# A nanobody against UPF0235 protein OCH239_11785

The target is UPF0235 protein OCH239_11785, from Alphaproteobacteria.

Target sequence: MKPPDLSHLAQPGSTLSLRVTPRASRDAVEETAAGLKVRVTAPPEDGKANAAVQKLLAKALGIAKTRLTLIAGQTSRDKVFRID

Starting nanobody sequence: QVQLVESGGGSVQAGGSLRLSCAASGSISNILSMGWFRQAPGKEREGVAALFLNSGHKYYANSVKGRFTVSLDNAKNTVYLQMNSLKPEDTALYYCAAIALYIGGDQNGVPTIYWGQGTQVTVSA

Computed backbone of the complex, before any changes:
């Protein structure tokens, strides 16, 4: 599934607040008043969901995934990434 | 923690305008975004508008685009919602919300949403 175009959010130094649903039926990203609502098919174990989220988010933003740093919520569905 | 105090609600006729205010206090240095949600009778709470502080990005629900404007007075830590061209469908309890990082001894704290108590907006036909 092609993620939405979120390139308008790709400002260096900014942060993105996410609510993540692992083990979803499909990957998806949606902009909301509380930040981004993100679904990934990957399971939550062993960092798999975090890696899938980073990859999906980078594609939606149109940036390299190495520019995304998880700064909060490593083990939580509520996460914050910084754009480097 | 973060405390939020809303004001500016009231009753207006359709086509009218209102301006809501939400003042933030407490641990405000950790706030990532501030915004507005609403809940009409018999409906679920929905996001209306938000301002993301680091980027300056503003979000609006499709139902309010072009009519509502969110803004921030950084010196007063106050977010505003200017509501123009109001419709009866805009009648709801409006809540201010803030997303902030709570750091209780863990540098990788969980983002937390803080809510005001709400201010009523009523738009008559």
């Amino acid at each position: 599934m092609k993620p939405p175009d979120l390139s308008h959010l790709a400002q260096p130094g900014s942060t993105l607040s996410l609510r993540v649903t692992p083990r979803a039926s499909r990957d998806a990203v949606e902009e909301t008043a509380a930040g981004l609502k993100v679904r990934v098919t990957a399971p939550p174990e062993d960092g798999k969901a975090n890696a899938a989220v980073q990859k999906l988010l980078a594609k939606a933003l149109g940036i390299a995934k190495t520019r995304l740093t998880l700064i909060a919520g490593q083990t939580s569905r509520d996460k914050v990434f910084r754009i480097d | 923690q973060v405390q939020l105090v809303e004001s500016g609600g009231g009753s207006v006729q359709a086509g009218g305008s209102l301006r809501l205010s939400c003042a933030a206090s407490g641990s405000i240095s950790n706030i990532l975004s501030m915004g507005w949600f609403r809940q009409a009778p018999g409906k679920e709470r929905e996001g209306v508008a938000a301002l993301f502080l680091n980027s300056g990005h503003k979000y609006y629900a499709n139902s309010v685009k072009g009519r509502f404007t969110v803004s921030l007075d950084n010196a007063k830590n106050t977010v505003y919602l200017q509501m123009n061209s109001l419709k009866p469908e805009d009648t709801a309890l409006y809540y201010c919300a803030a997303i902030a990082l709570y750091i209780g001894g863990d540098q990788n704290g969980v983002p937390t949403i803080y809510w005001g108590q709400g201010t009523q907006v009523t738009v008559s036909a």

Everything said here about structure and binding is computed from predicted structures; none of it has been measured. Numbering runs sequentially along each chain.

## 1. F52Q with N54S

Under F52Q and N54S, both in CDR2, the interface with the target is predicted to become far weaker, so the starting design remains the best design so far. In that design, Phe52 packs on the target's Gly35, while Asn54 packs on Ser14 and hydrogen-bonds to Thr15. The variant has no reliable placement on the target. Gln52 is polar where Phe52 is greasy, which may cost apolar packing, but the pair cannot be separated here.

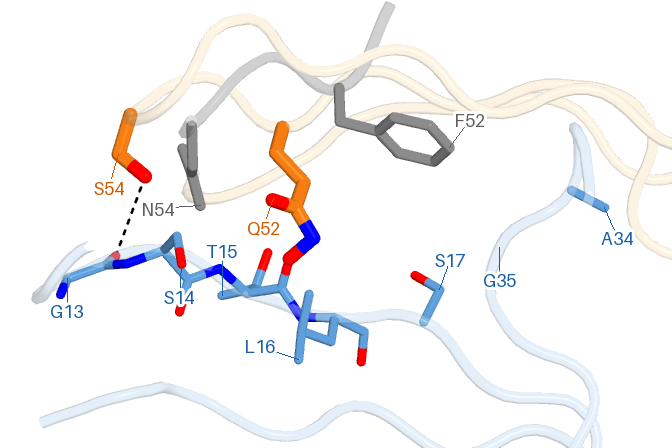
Close-up of F52Q and N54S, with the old side chains in gray, the new ones in orange and target residues including Ser14, Thr15 and Gly35 in blue. These views use one predicted model apiece and draw its polar contacts as dashes; the text counts only contacts that most of the models share.

## 2. Y59F with L101K

Carrying Y59F in CDR2 and L101K in CDR3, the binder is predicted to attach to the target far less firmly, and the starting design stays in place. Tyr59 packs on the target's Glu31, Thr32 and Ala33; Leu101 makes only slight contact with Ala72 and Val80. Neither new side chain can be placed with confidence. Y59F removes just a hydroxyl, whereas L101K brings a charge close to two apolar residues, a plausible though unproven source of trouble.

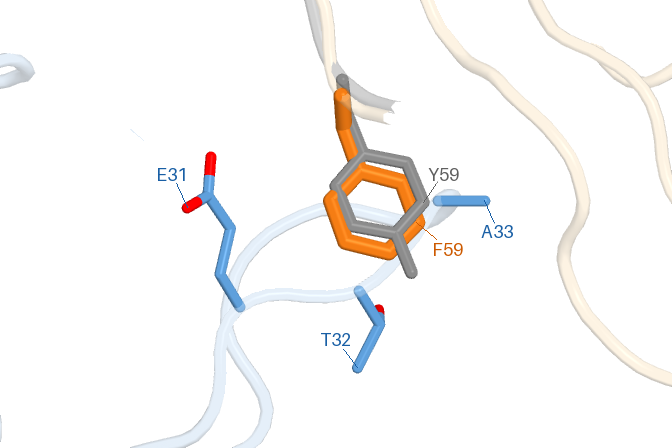
Close-up of Y59F, with the target's Glu31, Thr32 and Ala33.

## 3. L32Y with Y59E

The variant with L32Y in CDR1 and Y59E in CDR2 is predicted to bind the target far worse than the best design so far, which is still the starting one. Leu32 packs on the target's Val80, and Tyr59 covers Glu31, Thr32 and Ala33. The variant's own pose is too uncertain to show what replaces these contacts. Glu59 would put a negative charge near the target's negative Glu31, so repulsion may contribute.

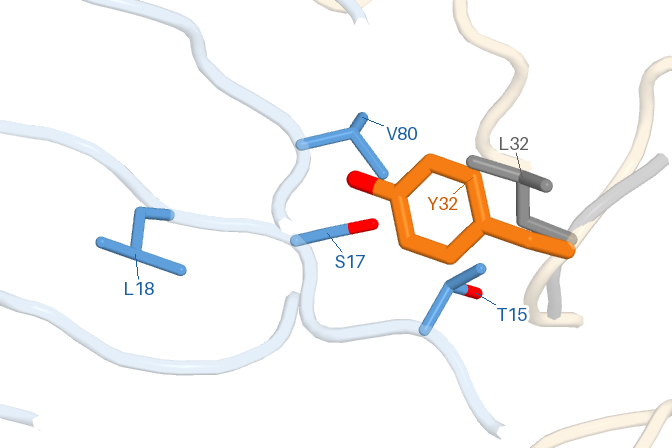
Close-up of L32Y, laid onto the earlier design's pose, with the target's Thr15, Ser17, Leu18 and Val80.

## 4. S55K with I99F

As for S55K in CDR2 and I99F in CDR3, the binder ends up binding far worse, by prediction, and the starting design is kept. Ser55 sits at the edge of the interface, lightly touching the target's Gln11 and Ser14. Ile99 is more engaged, packing on Ala34. No dependable position emerges for Lys55 or Phe99, and the known contacts don't explain the size of the drop.

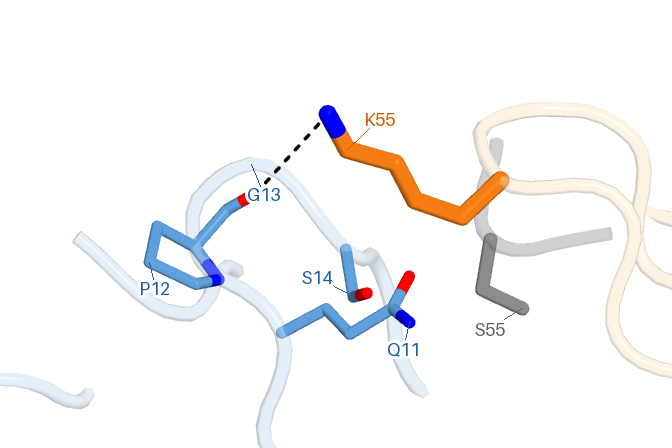
Close-up of S55K, with the target's Gln11, Pro12, Gly13 and Ser14.

## 5. Y59M with G109N

With Y59M in CDR2 and G109N in CDR3, this binder is predicted to grip the target far worse, so the starting design carries on. Tyr59 packs on the target's Glu31, Thr32 and Ala33, and Gly109 lies lightly against Ala72 and Gly73. The variant's placement is unresolved. Methionine is apolar but has neither the ring nor the hydroxyl of tyrosine, which may leave it a poorer match; the share owed to Asn109 is unknown.

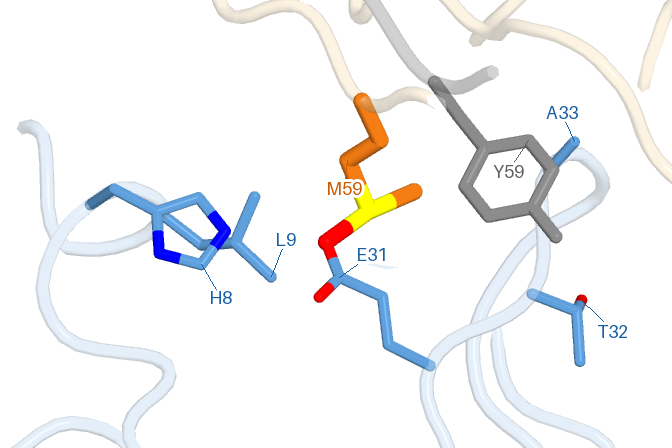
Close-up of Y59M, with the target's His8, Leu9, Glu31, Thr32 and Ala33.

## 6. N54S with P111A

Under N54S in CDR2 and P111A in CDR3, the interface with the target is predicted to become stronger, and this variant becomes the best design so far. Ser54 still packs on the target's Ser14, and its side chain now hydrogen-bonds to the backbone of Thr15. Pro111 had packed on Asp78, Lys79 and Val80; Ala111 only grazes Ala72 and Val80. Meanwhile Gly109 gains a backbone-to-backbone hydrogen bond with Ile71. Alanine is smaller and less rigid than proline, which may let CDR3 settle differently. The two replacements aren't tested apart.

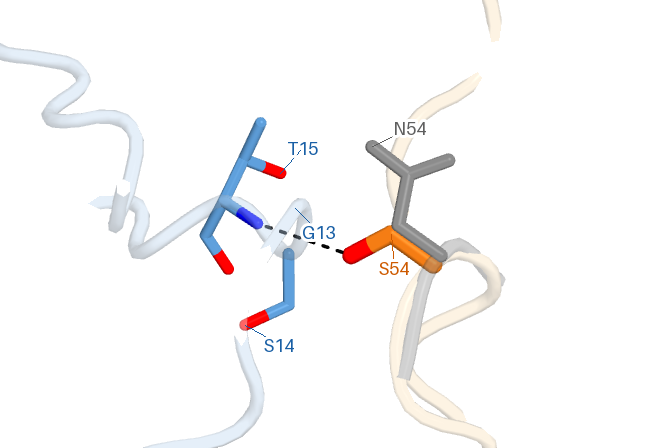
Close-up of N54S, with the target's Gly13, Ser14 and Thr15.

## 7. S33L with F52Q

Carrying S33L in CDR1 and F52Q in CDR2, the binder is predicted to attach to the target far less firmly, and the design with Ser54 and Ala111 is retained. Ser33 has no steady contact with the target, while Phe52 packs on Ala34 and Gly35. With both replaced, the pose is no longer trustworthy. Losing an apolar ring at position 52 is a reasonable suspect, though Leu33 also adds bulk.

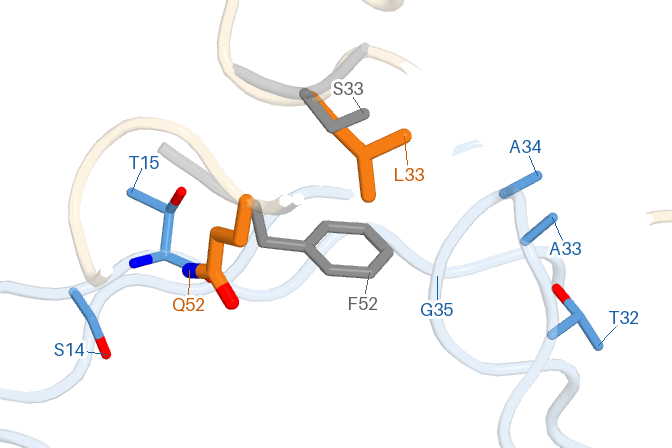
Close-up of S33L and F52Q, laid onto the earlier design's pose, with target residues including Thr15, Ala33, Ala34 and Gly35.

## 8. L32V with I99T

The variant with L32V in CDR1 and I99T in CDR3 is predicted to fall far behind the best design so far, which is unchanged. Leu32 packs on the target's Val80, but Val32 only brushes Thr15 and Ser17. Ile99 packs on Ala34, and Thr99 holds no steady contact. The binder's Leu101 moves onto Val80 without making up the predicted loss. Both new side chains are smaller, which may explain the lost packing.

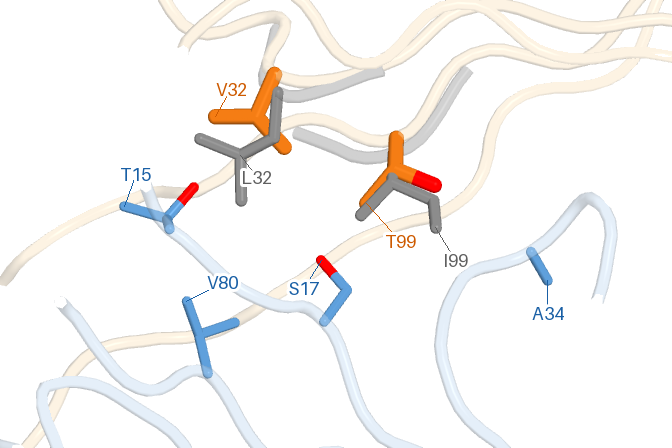
Close-up of L32V and I99T, with the target's Thr15, Ser17, Ala34 and Val80.

## 9. F52Y with S54N

As for F52Y and S54N, both in CDR2, the binder ends up binding far worse, by prediction, and isn't carried forward. Phe52 packs on the target's Ala34 and Gly35; Tyr52 makes only loose contact with Thr15, Leu16, Glu31 and Gly35. Asn54 keeps its packing on Ser14, but its side chain hydrogen-bonds to the backbone of Gly13 instead of Thr15. The added hydroxyl may suit the apolar spot under residue 52 poorly.

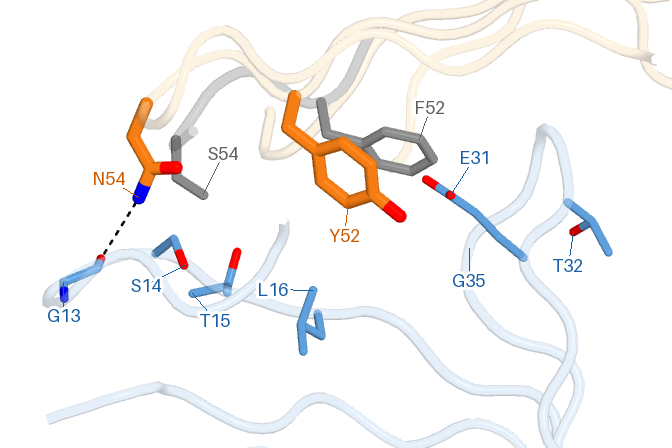
Close-up of F52Y and S54N, with target residues including Gly13, Ser14, Thr15, Glu31 and Gly35.

## 10. S54Y with A111Y

With S54Y in CDR2 and A111Y in CDR3, this binder is predicted to grip the target far worse, and the best design so far stands. Tyr54 trades Ser14 for packing on Thr15 and loses the hydrogen bond there. Tyr111 gains plenty: packing on the target's Ser17 and Asp78, plus a side-chain hydrogen bond to the backbone of Ala34. The binder's His57 also packs on Glu31, but Gly109 loses its backbone hydrogen bond with Ile71. Two bulky rings may disturb the surrounding fit; added contacts alone don't guarantee a better prediction.

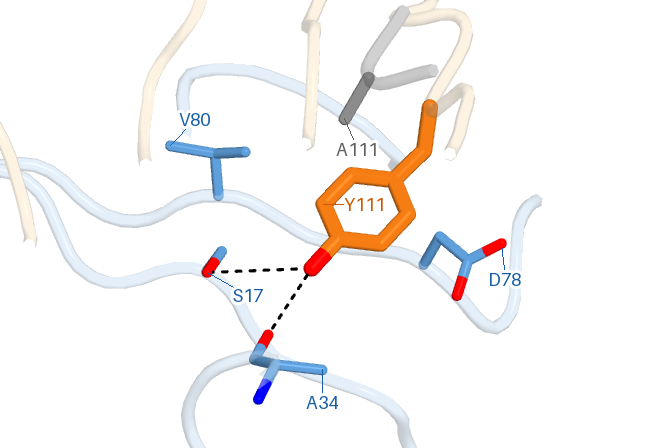
Close-up of A111Y, with the target's Ser17, Ala34, Asp78 and Val80.

## 11. S54H with G109N

Under S54H in CDR2 and G109N in CDR3, the interface with the target is predicted to become plainly weaker, so the best design so far doesn't change. His54 still packs on the target's Ser14 but gives up the hydrogen bond to the backbone of Thr15. Asn109 packs on Ala72, uses its side chain to hydrogen-bond to the backbone of Ile71, and keeps the backbone pairing with Gly73. The binder's Leu101 no longer packs on Ile71. The lost bond at Thr15 may matter, but the contacts don't settle which replacement does the harm.

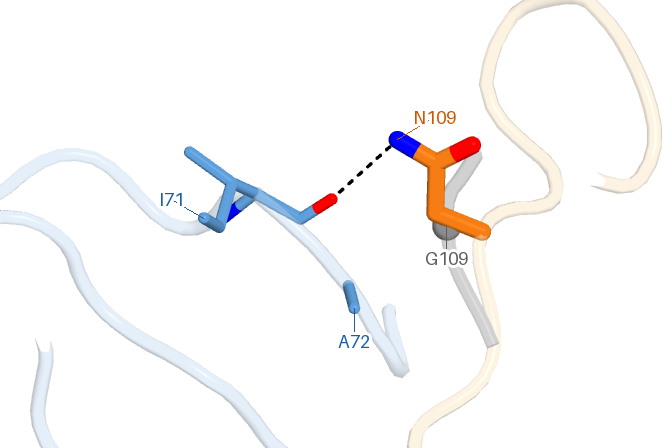
Close-up of G109N, with the target's Ile71 and Ala72.

## 12. I99K with G109P

Carrying I99K and G109P, both in CDR3, the binder is predicted to attach to the target more firmly, and it becomes the best design so far. Ile99 had packed on the target's Ala34. Lys99 packs on Ser17 instead, and its side chain hydrogen-bonds to the backbone of Ala34. Pro109 packs on Ala72 and keeps the backbone hydrogen bond with Gly73, while the one with Ile71 goes, as does Leu101's packing on Ile71. A long, polar-tipped side chain can reach partners that isoleucine cannot, which may help; the gain can't be divided between the two.

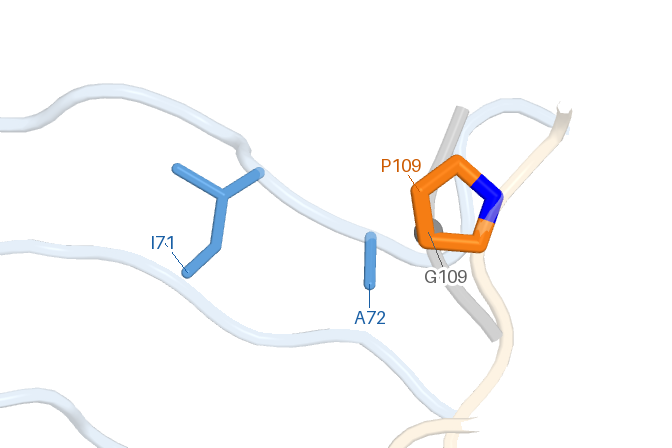
Close-up of G109P, with the target's Ile71 and Ala72.

## 13. S33L with F52Q, again

The variant with S33L in CDR1 and F52Q in CDR2, now alongside Lys99 and Pro109, is predicted to bind worse than the best design so far, which is kept. Leu33 barely meets the target's Ala34. Gln52 swaps packing on Ala34 and Gly35 for a side-chain hydrogen bond to the backbone of Thr15. Lys99 gains a hydrogen bond to Ser17 and a salt bridge with Asp78, yet the binder's Phe37 and Ala50 both come off Ala33. Tyr59 shifts from Thr32 to Gly35. Apolar packing lost around Ala33 and Ala34 may outweigh the new polar contacts.

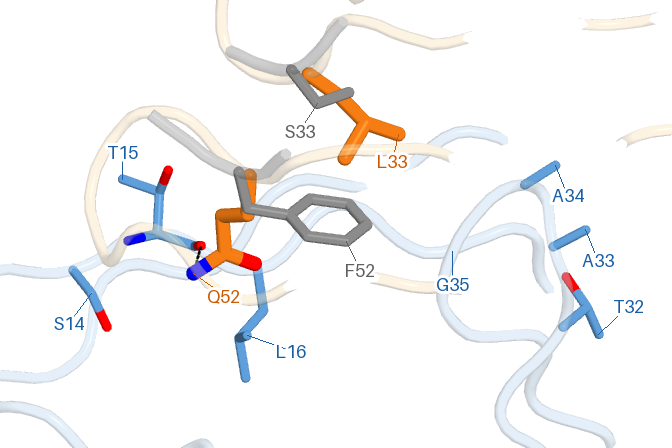
Close-up of S33L and F52Q, with target residues including Thr15, Ala33, Ala34 and Gly35.

## 14. Y59P with I113L

As for Y59P in CDR2 and I113L in CDR3, the binder ends up binding far worse, by prediction, and the design with Lys99 and Pro109 remains. Tyr59 spans the target's Glu31, Thr32 and Ala33, but Pro59 reaches only Ala33. Leu113 loses the light touch Ile113 had on Ala34. Packing by the binder's Phe37 and Ala50 on Ala33, and by Phe52 on Ala34, also goes. New contacts from His57 to His8 and Lys99 to Ser17 don't compensate. Proline's smaller side chain may simply cover too little.

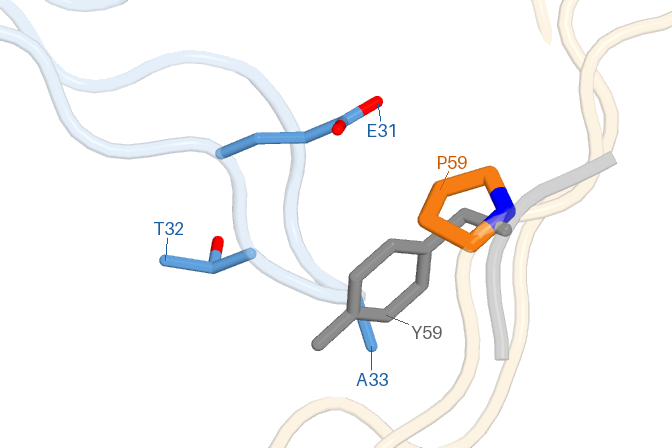
Close-up of Y59P, with the target's Glu31, Thr32 and Ala33.

## 15. G104D with V110I

With G104D and V110I, both in CDR3, this binder is predicted to grip the target about the same, so the best design so far is left as it is. Residue 104 has no steady contact with the target before or after. Residue 110 lightly touches Ala72 either way, and isoleucine is only slightly larger than valine. Little changes at the interface, in keeping with the result.

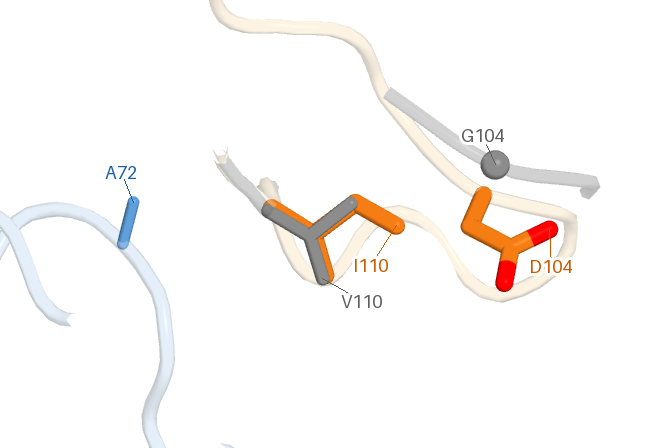
Close-up of G104D and V110I, with the target's Ala72.

## 16. L32Q with V110A

Under L32Q in CDR1 and V110A in CDR3, the interface with the target is predicted to become far weaker, and the variant is set aside. Leu32 packs on the target's Val80; Gln32 finds no steady contact, and Ala110 loses the slight touch on Ala72. The binder's Ser54 and Lys99 also stop packing on Ser14 and Ser17. New hydrogen bonds from Gln107 to Gly73 and Asn108 to Thr75 don't offset this. A polar side chain is a poor substitute for leucine beside valine, a likely part of the cause.

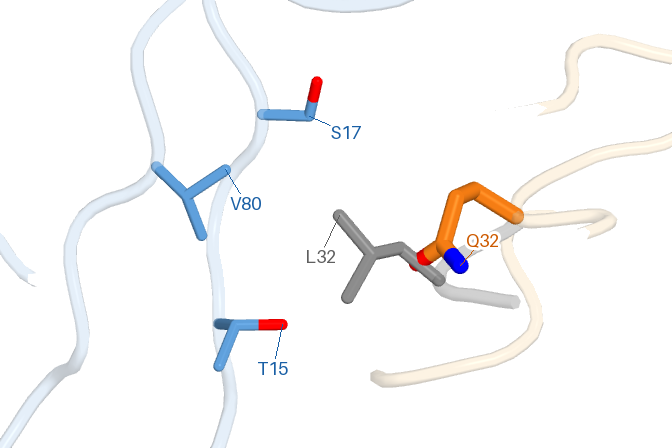
Close-up of L32Q, with the target's Thr15, Ser17 and Val80.

## 17. L32H with F52V

Carrying L32H in CDR1 and F52V in CDR2, the binder is predicted to attach to the target far less firmly, leaving the best design so far in place. Leu32 packs on the target's Val80 and Phe52 on Ala34 and Gly35. The variant's pose is too unsure to trace either site. His32 is more polar than leucine, and Val52 is apolar but much smaller than phenylalanine, so both may lose packing.

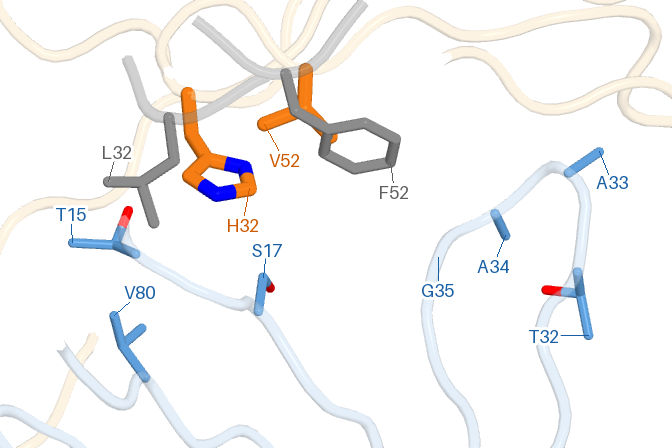
Close-up of L32H and F52V, with target residues including Ala33, Ala34, Gly35 and Val80.

## 18. L32Q with K99Y

The variant with L32Q in CDR1 and K99Y in CDR3 is predicted to bind far worse than the best design so far, which holds its place. Gln32 leaves the target's Val80 and only skims Thr15. Tyr99 merely touches Ser17, without Lys99's hydrogen bond to the backbone of Ala34. The binder's Leu101 takes up packing on Val80, but Ser54 loses Ser14 and Pro109 loses its backbone bond with Gly73. Replacing the charged, flexible lysine with an aromatic ring may forfeit its polar contact.

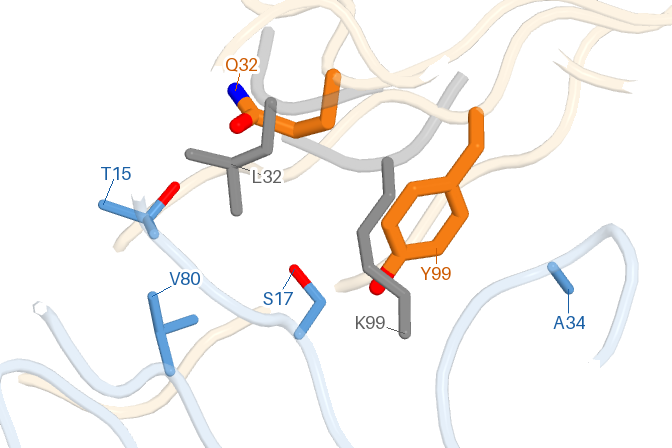
Close-up of L32Q and K99Y, with the target's Thr15, Ser17, Ala34 and Val80.

## 19. L32W with F52W

As for L32W in CDR1 and F52W in CDR2, the binder ends up binding far worse, by prediction, and the best design so far is again unchanged. Leu32 packs on the target's Val80, and Phe52 on Ala34 and Gly35. No confident placement is found with two tryptophans. Both are larger than the side chains they replace, so crowding is a possible reason.

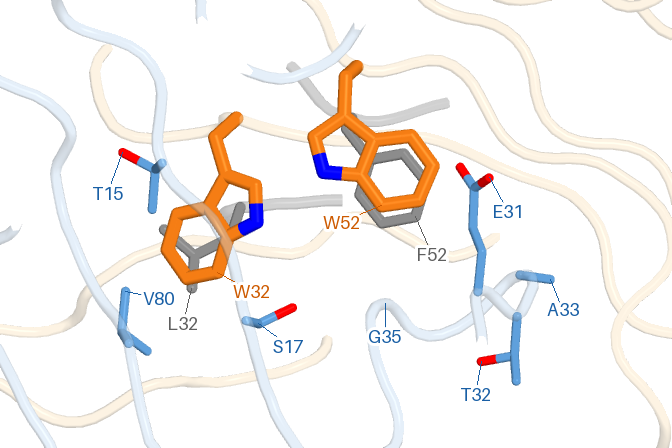
Close-up of L32W and F52W, with target residues including Thr15, Ala33, Gly35 and Val80.

## The overall best design

The overall best is the variant from section 12. It differs from the starting design by N54S, I99K, G109P and P111A, and is predicted to bind better than that design.

Final nanobody sequence: QVQLVESGGGSVQAGGSLRLSCAASGSISNILSMGWFRQAPGKEREGVAALFLSSGHKYYANSVKGRFTVSLDNAKNTVYLQMNSLKPEDTALYYCAAKALYIGGDQNPVATIYWGQGTQVTVSA

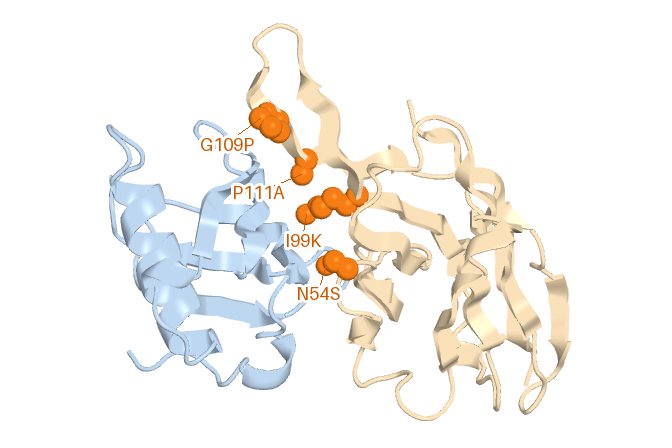
The whole final complex, with the target in pale blue, the binder in pale orange and the side chains that differ from the start as orange spheres.

## What this target wants from a binder

The predictions favor keeping three binder side chains as they are. Leu32 faces the target's Val80, and tyrosine, valine, glutamine, histidine and tryptophan all do far worse there. Phe52 lies against Ala34 and Gly35, where glutamine, tyrosine, valine and tryptophan all lose ground. Tyr59 covers Glu31, Thr32 and Ala33, and phenylalanine, glutamate, methionine and proline all fail to match it. Every one of these replacements came with a partner, so the pattern is suggestive rather than proven. It points to apolar side chains of the right size at 32 and 52, and to tyrosine itself at 59.

Position 54 favors a small serine, which packs on Ser14 and bonds to the backbone of Thr15; asparagine, tyrosine and histidine look worse in its place. At 99, lysine appears in the best design, while phenylalanine, threonine and tyrosine appear only in weaker variants. Pro109 and Ala111 also belong to the best design, though their separate contributions are unknown.

The binder's Phe37 and Ala50, on Ala33, and His57, near Leu9 and Glu31, also contribute contacts but were never replaced. What the predictions advise against is polar or poorly sized side chains at 32 and 52, bulk at 54, and trading the apolar packing around Ala33 and Ala34 for a few new polar contacts.